# Fitting a minibinder to a bacterial DNA polymerase

This site on a bacterial DNA polymerase poses a problem of mixed chemistry. Aromatic rings and prolines lie among charged side chains and loops with exposed backbone, and a 67-residue minibinder has to accommodate them together. All structures and changes in binding here come from computation, not from measurement.

Target sequence: MNQPIVWVHGDCLSPKNPALQEYANAPAVWVWDDALITEWQLSLKRLTFIYECLLELPVVIRRGDVAQEILAFSQEHNANLVVTAASPSPRFNDICKQIEHSVAVEVLEVEPFFEYDGYIDLKRFSRYWKVAEKYVFE

Starting binder: QKLSKLTKILIRKLAKKFLEEDEKEENEEESEETEIKVYLAIAQLQQVKLLSDDPDKAIRFVSYLLN

The two are predicted to dock like this:
């Protein structure tokens, strides 16, 4: 039986992750990216926080190259779709492109931080915040 | 939809950090890289909202970022 898998990453590390909510019965995976952990020397406190979040999520934890581990997980479950929450990270985009060579990827939008459909200048955080602070605290 | 008082405090603390970082980079050229930093800051603010059901996690998340 073909079913999607869910990829959970650090930019949406919550039970409110739309991929986890919309595909609650699908196998889900988190991948510890050894290269990033080694190169960035993430603090023990940050690693512990991530792990504690993962313990409350229905995810299988893998370690290695992110795209390769996701493809391996999809093969193990005979999946033809990887579902994940959107991330603004360029690395996220690169990983999605790598996966898409073999398995389709569905990217779901996360609930917006605030409701606004006008223009926001995102070239500087201060310009963004001038708009955001008007709406986020209402 | 309504944010708790704690969540509002955490969001303001984190936004203050991002504003201070933005000020330090005032003279840097605006580029795709600087815009990506703004998107990543927004994602971190979203994470506070996503964690708001669990005040301990929300506090710890912001604490790790302010450090």
């Amino acid at each position: 039986m073909n079913q999607p898998i869910v990829w959970v990453h650090g930019d949406c590390l919550s039970p409110k992750n739309p991929a986890l909510q919309e595909y609650a019965n699908a196998p889900a995976v988190w991948v510890w990216d050894d290269a990033l952990i080694t190169e960035w020397q993430l603090s023990l406190k940050r690693l512990t926080f991530i792990y504690e979040c993962l313990l409350e999520l229905p995810v299988v934890i893998r370690r290695g190259d992110v795209a390769q581990e996701i493809l391996a997980f999809s093969q193990e479950h005979n999946a033809n779709l990887v579902v994940t929450a959107a991330s603004p990270s360029p690395r996220f985009n690169d990983i999605c492109k790598q996966i898409e060579h073999s398995v389709a990827v569905e990217v779901l939008e996360v609930e917006p931080f605030f409701e606004y459909d006008g223009y926001i200048d995102l070239k500087r955080f201060s310009r963004y915040w001038k708009v955001a602070e008007k709406y986020v605290f209402e | 939809q309504k944010l708790s008082k704690l969540t509002k405090i955490l969001i303001r603390k984190l936004a203050k950090k991002f504003l201070e970082e933005d000020e330090k980079e005032e003279n840097e050229e605006e580029s795709e890289e600087t815009e990506i930093k703004v998107y990543l800051a927004i994602a971190q603010l979203q994470q506070v909202k996503l964690l708001s059901d669990d005040p301990d996690k929300a506090i710890r998340f912001v604490s790790y970022l302010l450090n």

Each mutant is made from the working design, the best so far, and compared with it. Its edits carry forward only if they are predicted to improve binding. Edited residues belong to the binder, and the residues they touch belong to the target.

## The helices and their connecting loops

Problem: Binder D22 forms a salt bridge with target R124 and hydrogen-bonds to S126 and the F125 backbone. What does D22E do?

Solution: Predicted binding is about the same. The longer acid keeps these bonds and also reaches the S126 backbone, so either acid appears to suit this spot.

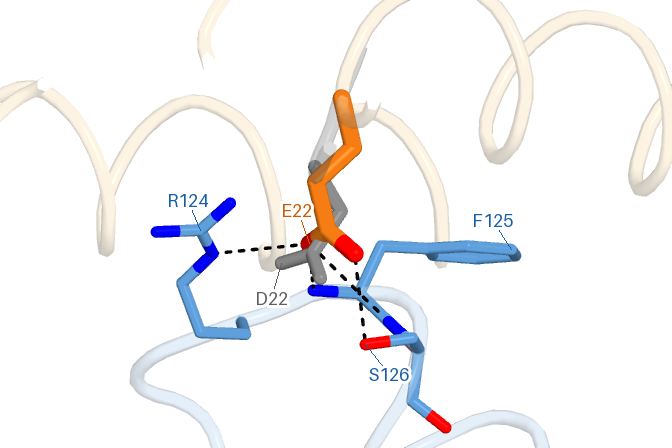
D22E is shown with the old side chain in gray, the new one in orange, and target R124, F125 and S126 in blue. Only one of the repeated predictions is pictured each time, with dashes for its possible hydrogen bonds; the discussion ignores those that don't recur across predictions.

Problem: L40 rests on target S89, Q46 touches F113 and hydrogen-bonds to the E111 backbone, and L51 grazes L13 and F49. How does L40V+Q46L+L51V fare?

Solution: It is predicted to impair binding greatly. The mutant cannot be placed reliably on the target, so its contacts are unknown. Leucine cannot make glutamine's side-chain hydrogen bond, but any of the edits could be responsible.

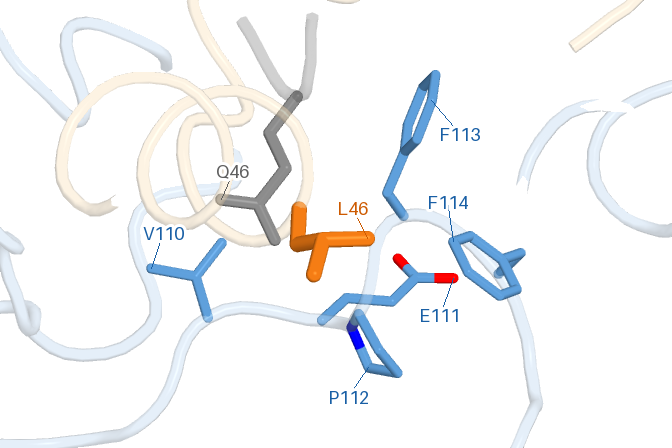
Q46L is laid onto the earlier design's pose, beside target V110 through F114.

Problem: I36 touches target P90, Y39 lies against P88 and L122, and D53 pairs with K16. What follows from I36Y+Y39V+D53F?

Solution: Binding is predicted to stay much as it is. Y36 keeps P90, V39 keeps only P88, and F53 trades the salt bridge for packing on S14 and P15. Gains and losses may cancel.

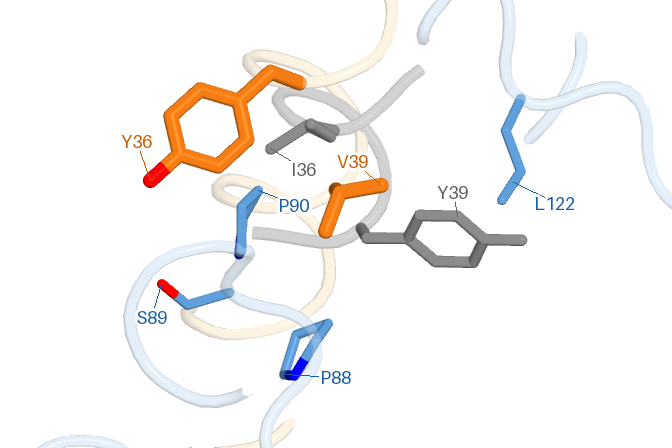
Y39V and I36Y appear with target P88, S89, P90 and L122.

Problem: I42 packs against target Y128, while E26 and L65 only brush R124 and R46, respectively. What is the effect of E26N+I42F+L65F?

Solution: The mutant is predicted to impair binding. F42 adds contact with P88, the N26 backbone hydrogen-bonds to R124, and F65 stays marginal. These contacts do not explain the loss.

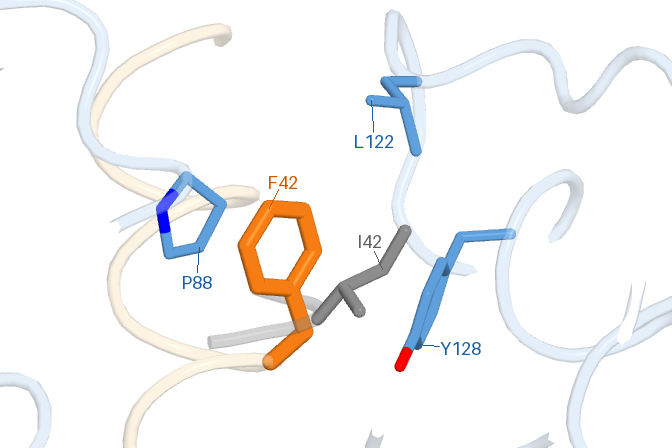
I42F is shown among target P88, L122 and Y128.

Problem: Besides I42 on target Y128, Q47 hydrogen-bonds to the L13 backbone, and L50 touches K16 and V110 while its backbone bonds to S14. What about I42A+Q47N+L50A?

Solution: These edits are predicted to impair binding. A42 still meets Y128, but N47 loses the L13 bond and A50 scarcely reaches S14 and K16. Shortening all three probably leaves the second helix less well seated.

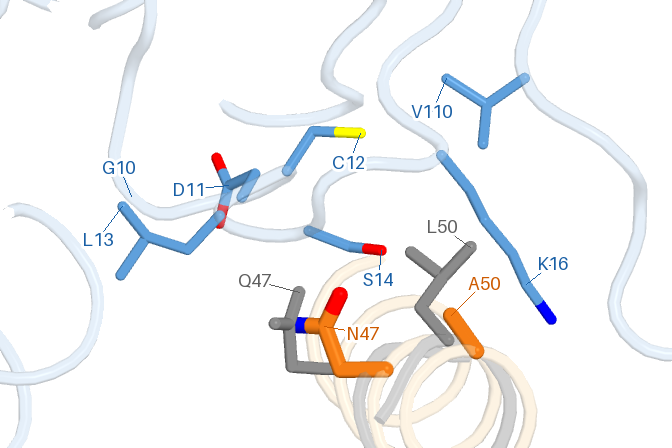
L50A and Q47N appear with target G10 through S14, K16 and V110.

Problem: R60 lies on target F49 and forms a salt bridge with E52. Does R60K matter?

Solution: Little change in binding is predicted. Lysine keeps both interactions, suggesting that either long, positive side chain serves.

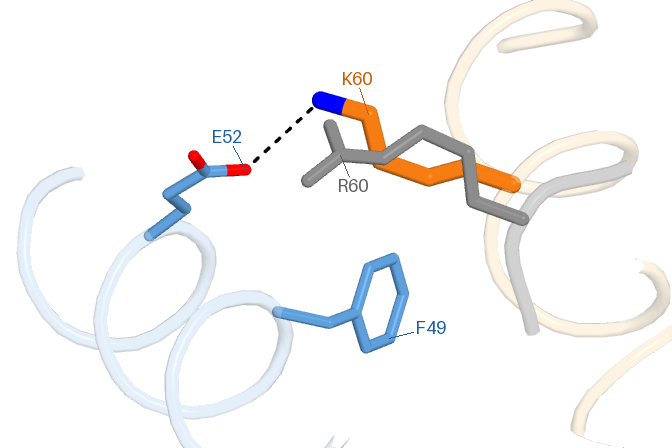
R60K is shown beside target F49 and E52.

Problem: Y39 contacts target P88 and L122. What happens with Y39I?

Solution: Predicted binding holds steady. Isoleucine reaches the same partners, so the ring and its hydroxyl seem dispensable.

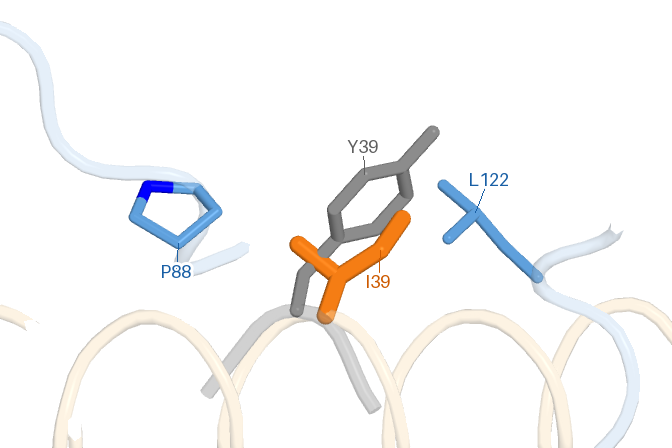
Y39I is shown with target P88 and L122.

Problem: E30, in a binder loop, touches target R124 and pairs with R127. What does E30G do?

Solution: It is predicted to leave binding about unchanged. G30 only skims K123, but binder E29 takes over the contacts with R124 and R127, which may compensate.

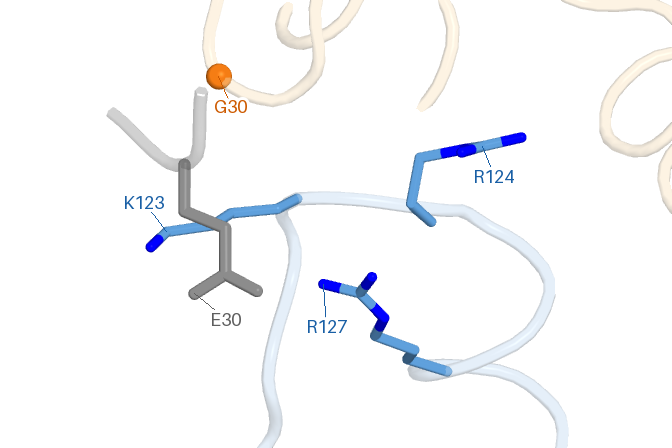
E30G appears near target K123, R124 and R127.

## The aromatic patches and their polar borders

Problem: F18 rests on target F125, D22 bonds to the stretch from R124 to S126, and L50 meets S14, K16 and V110. How does F18L+D22E+L50M fare?

Solution: It is predicted to improve binding and becomes the working design. L18 keeps F125, E22 adds the S126 backbone, and M50 packs along C12, S14 and K16. Flexible methionine may fit that loop well. D22E alone is neutral, which points to the other edits or the combination without separating them.

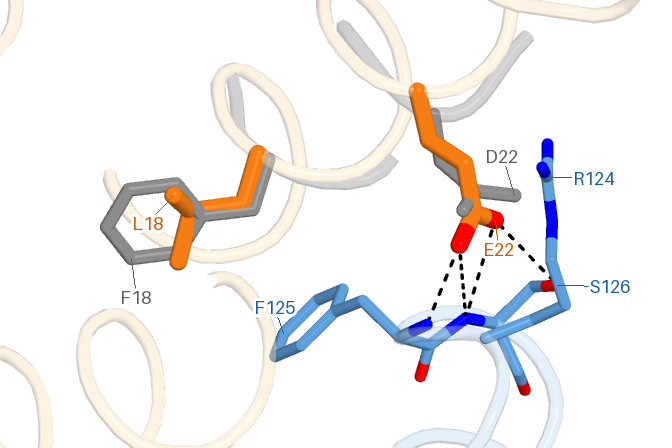
D22E and F18L are shown with target R124, F125 and S126.

Problem: R12 touches target F137, L40 now meets P88 and S89, and R60 engages F49 and E52. What follows from R12L+L40Q+R60H?

Solution: Together they are predicted to impair binding. L12 keeps F137, but Q40 leaves the proline loop, and H60 retains F49 without the E52 salt bridge. Histidine is shorter than arginine and mostly uncharged; either the lost pairing or the lost packing could matter.

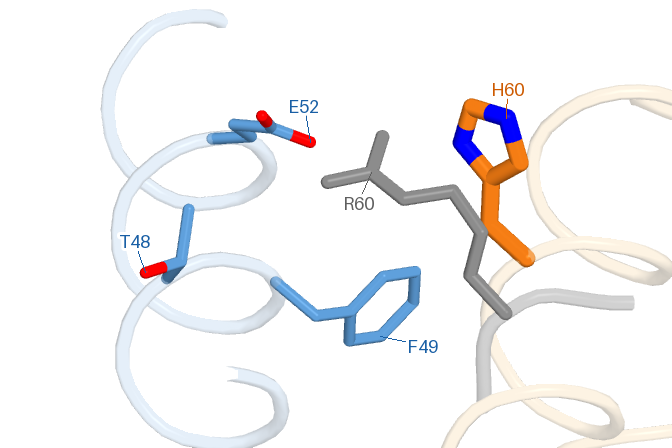
R60H appears beside target T48, F49 and E52.

Problem: L45 sits among target F113, F125 and W129. What is the effect of L45I?

Solution: The swap is predicted to impair binding. I45 loses F125, and binder E30 and I36 change partners. Isoleucine branches closer to the backbone, so it probably fills this aromatic cluster less well despite being the same size.

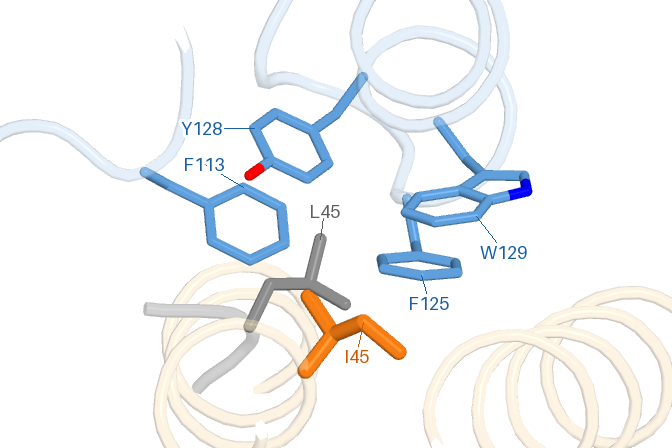
L45I is shown among target F113, F125, Y128 and W129.

Problem: K57, on the third helix, lies across target F49 and C53 and pairs with E56. What happens with K57L?

Solution: Leucine here is predicted to impair binding. It loses the salt bridge and hardly reaches F49 or C53. Lysine apparently offers both a hydrocarbon stem for packing and a charged tip for the acid.

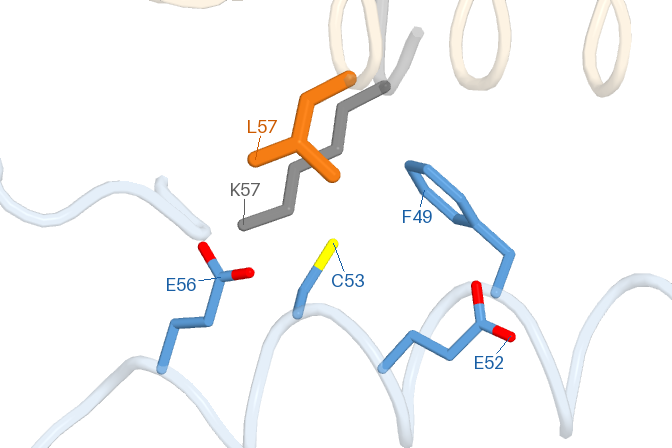
K57L appears with target F49, E52, C53 and E56.

Problem: R12 rests on target F137, I36 on P90, and M50 on C12, S14 and K16. What about R12G+I36F+M50N?

Solution: This mutant is predicted to impair binding. G12 nearly loses F137, F36 keeps P90, and N50 replaces packing with hydrogen bonds to D11 and S14. Those bonds may not repay the lost packing, and glycine may also loosen the first helix.

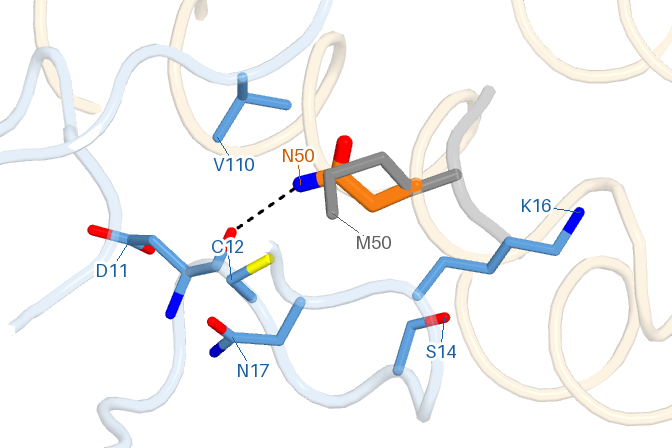
M50N is shown with target D11, C12, S14, K16, N17 and V110.

Problem: E25 grazes target R124, K49 packs against F113 and bonds to its backbone, and K57 engages F49, C53 and E56. How does E25Q+K49L+K57R fare?

Solution: The combination is predicted to impair binding. Q25 stays peripheral, L49 loses the backbone bond and most contact with F113, and R57 keeps the salt bridge but leaves target F49. Either of the latter edits could account for the result.

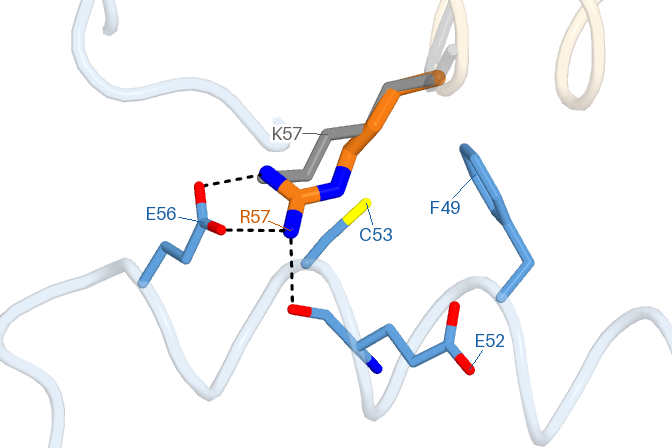
K57R appears beside target F49, E52, C53 and E56.

## The second and third helices

Problem: Q47 hydrogen-bonds to the backbone of target L13. What does Q47M do?

Solution: It is predicted to improve binding, and M47 joins the working design. Methionine packs against L13, and binder K49 gains a salt bridge with target E111. Nonpolar packing may be worth more here than a hydrogen bond that glutamine must shed water to form.

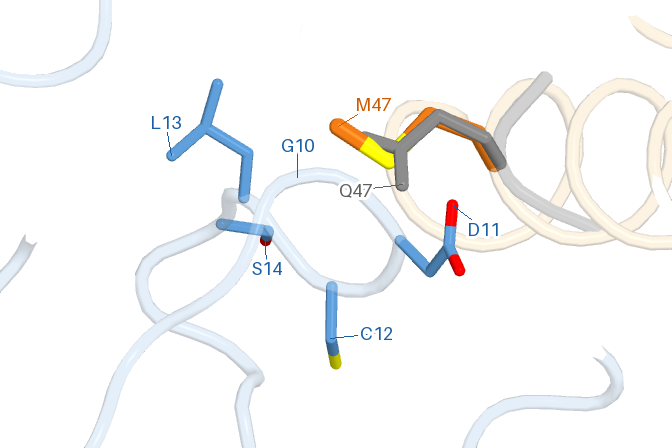
Q47M is shown along target G10 through S14.

Problem: I36 now only brushes target P90, L45 meets F113, F125 and W129, and Y64 covers K45, R46 and F49. What follows from I36W+L45F+Y64A?

Solution: No clear change in binding is predicted. W36 spreads over W40, P90 and R91, F45 adds Y128 while keeping F125, and A64 loses F49. The added packing may offset the lost tyrosine.

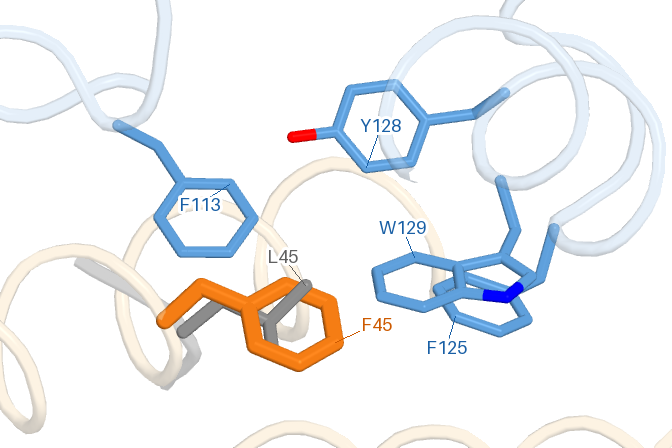
L45F appears among target F113, F125, Y128 and W129.

Problem: With M47 in the binder, K57 still touches target F49 and C53 and pairs with E56. What does K57L do in this setting?

Solution: It is predicted to impair binding severely. L57 packs against F49 but lacks C53 and the salt bridge, again suggesting a need for reach and charge. The contacts do not show why the penalty is larger here.

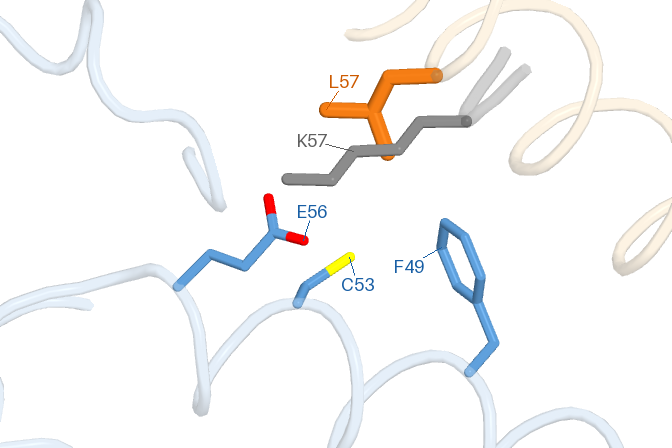
K57L is shown with target F49, C53 and E56.

Problem: Y39 now lies against target P88, P90 and L122. What is the effect of Y39K?

Solution: The edit is predicted to improve binding and enters the working design. K39 keeps P88 and L122, presumably through its stem, but forms no salt bridge. Binder L40 gains target P88 and binder M50 gains V110, yet other contacts vanish, so the cause is unclear.

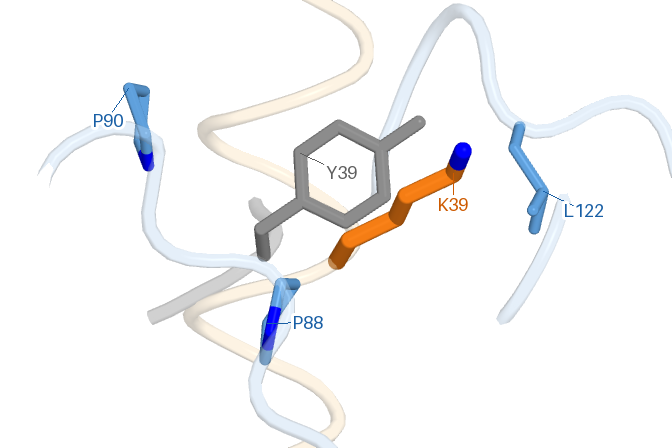
Y39K appears beside target P88, P90 and L122.

Problem: A43 touches target P88. What happens with A43N?

Solution: Predicted binding is essentially unchanged, so alanine stays. N43 keeps P88 and hydrogen-bonds to the D11 backbone, perhaps just repaying the cost of taking its amide out of water.

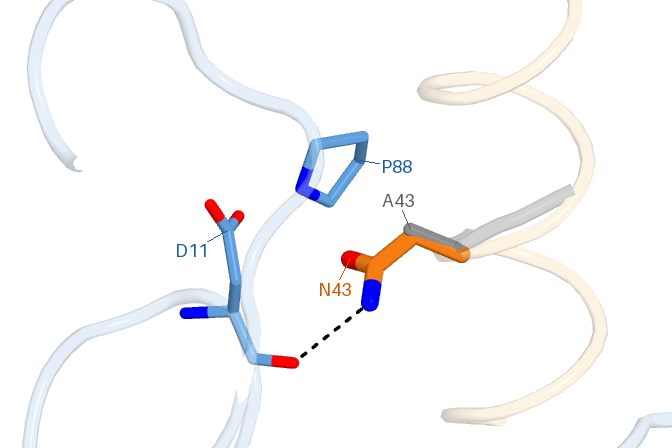
A43N is shown with target D11 and P88.

## The whole interface

The best design carries F18L+D22E+Y39K+Q47M+L50M. It is predicted to improve binding greatly over the start, and its interface is modelled with confidence.

Final binder: QKLSKLTKILIRKLAKKLLEEEEKEENEEESEETEIKVKLAIAQLQMVKMLSDDPDKAIRFVSYLLN

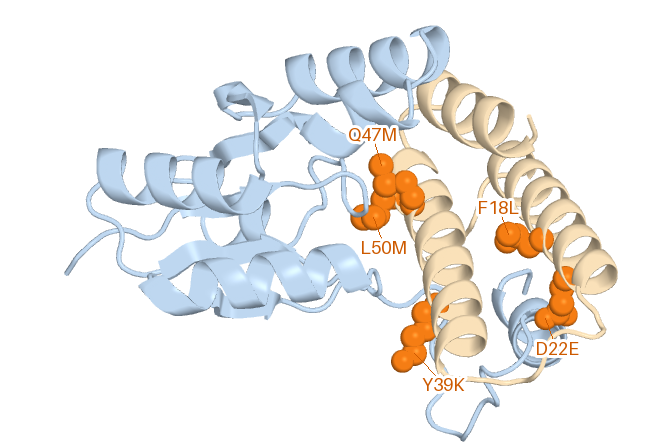
The final complex shows the target in pale blue and the binder in pale orange, with side chains that differ from the start as orange spheres.

The predictions favor nonpolar side chains from binder I11, A15, L18, L19, I42 and L45 against the target's cluster of F113, F125, Y128 and W129. They also favor methionine at binder position 47, and possibly 50, along the target loop from C12 to S14.

Around this packing, they favor lysine at binder position 57 for target F49, C53 and E56, and lysine at 39 beside P88 and L122. Either acid serves at 22, and either arginine or lysine at 60, while the side chain at 30 is dispensable.

The clearest edits to avoid are K57L and L45I. With less certainty, because the edits come in groups, the predictions also argue against shortening binder residues 47 and 50, removing the charge at 60, or putting leucine in place of Q46 or K49, whose polar tips can reach the target's backbone.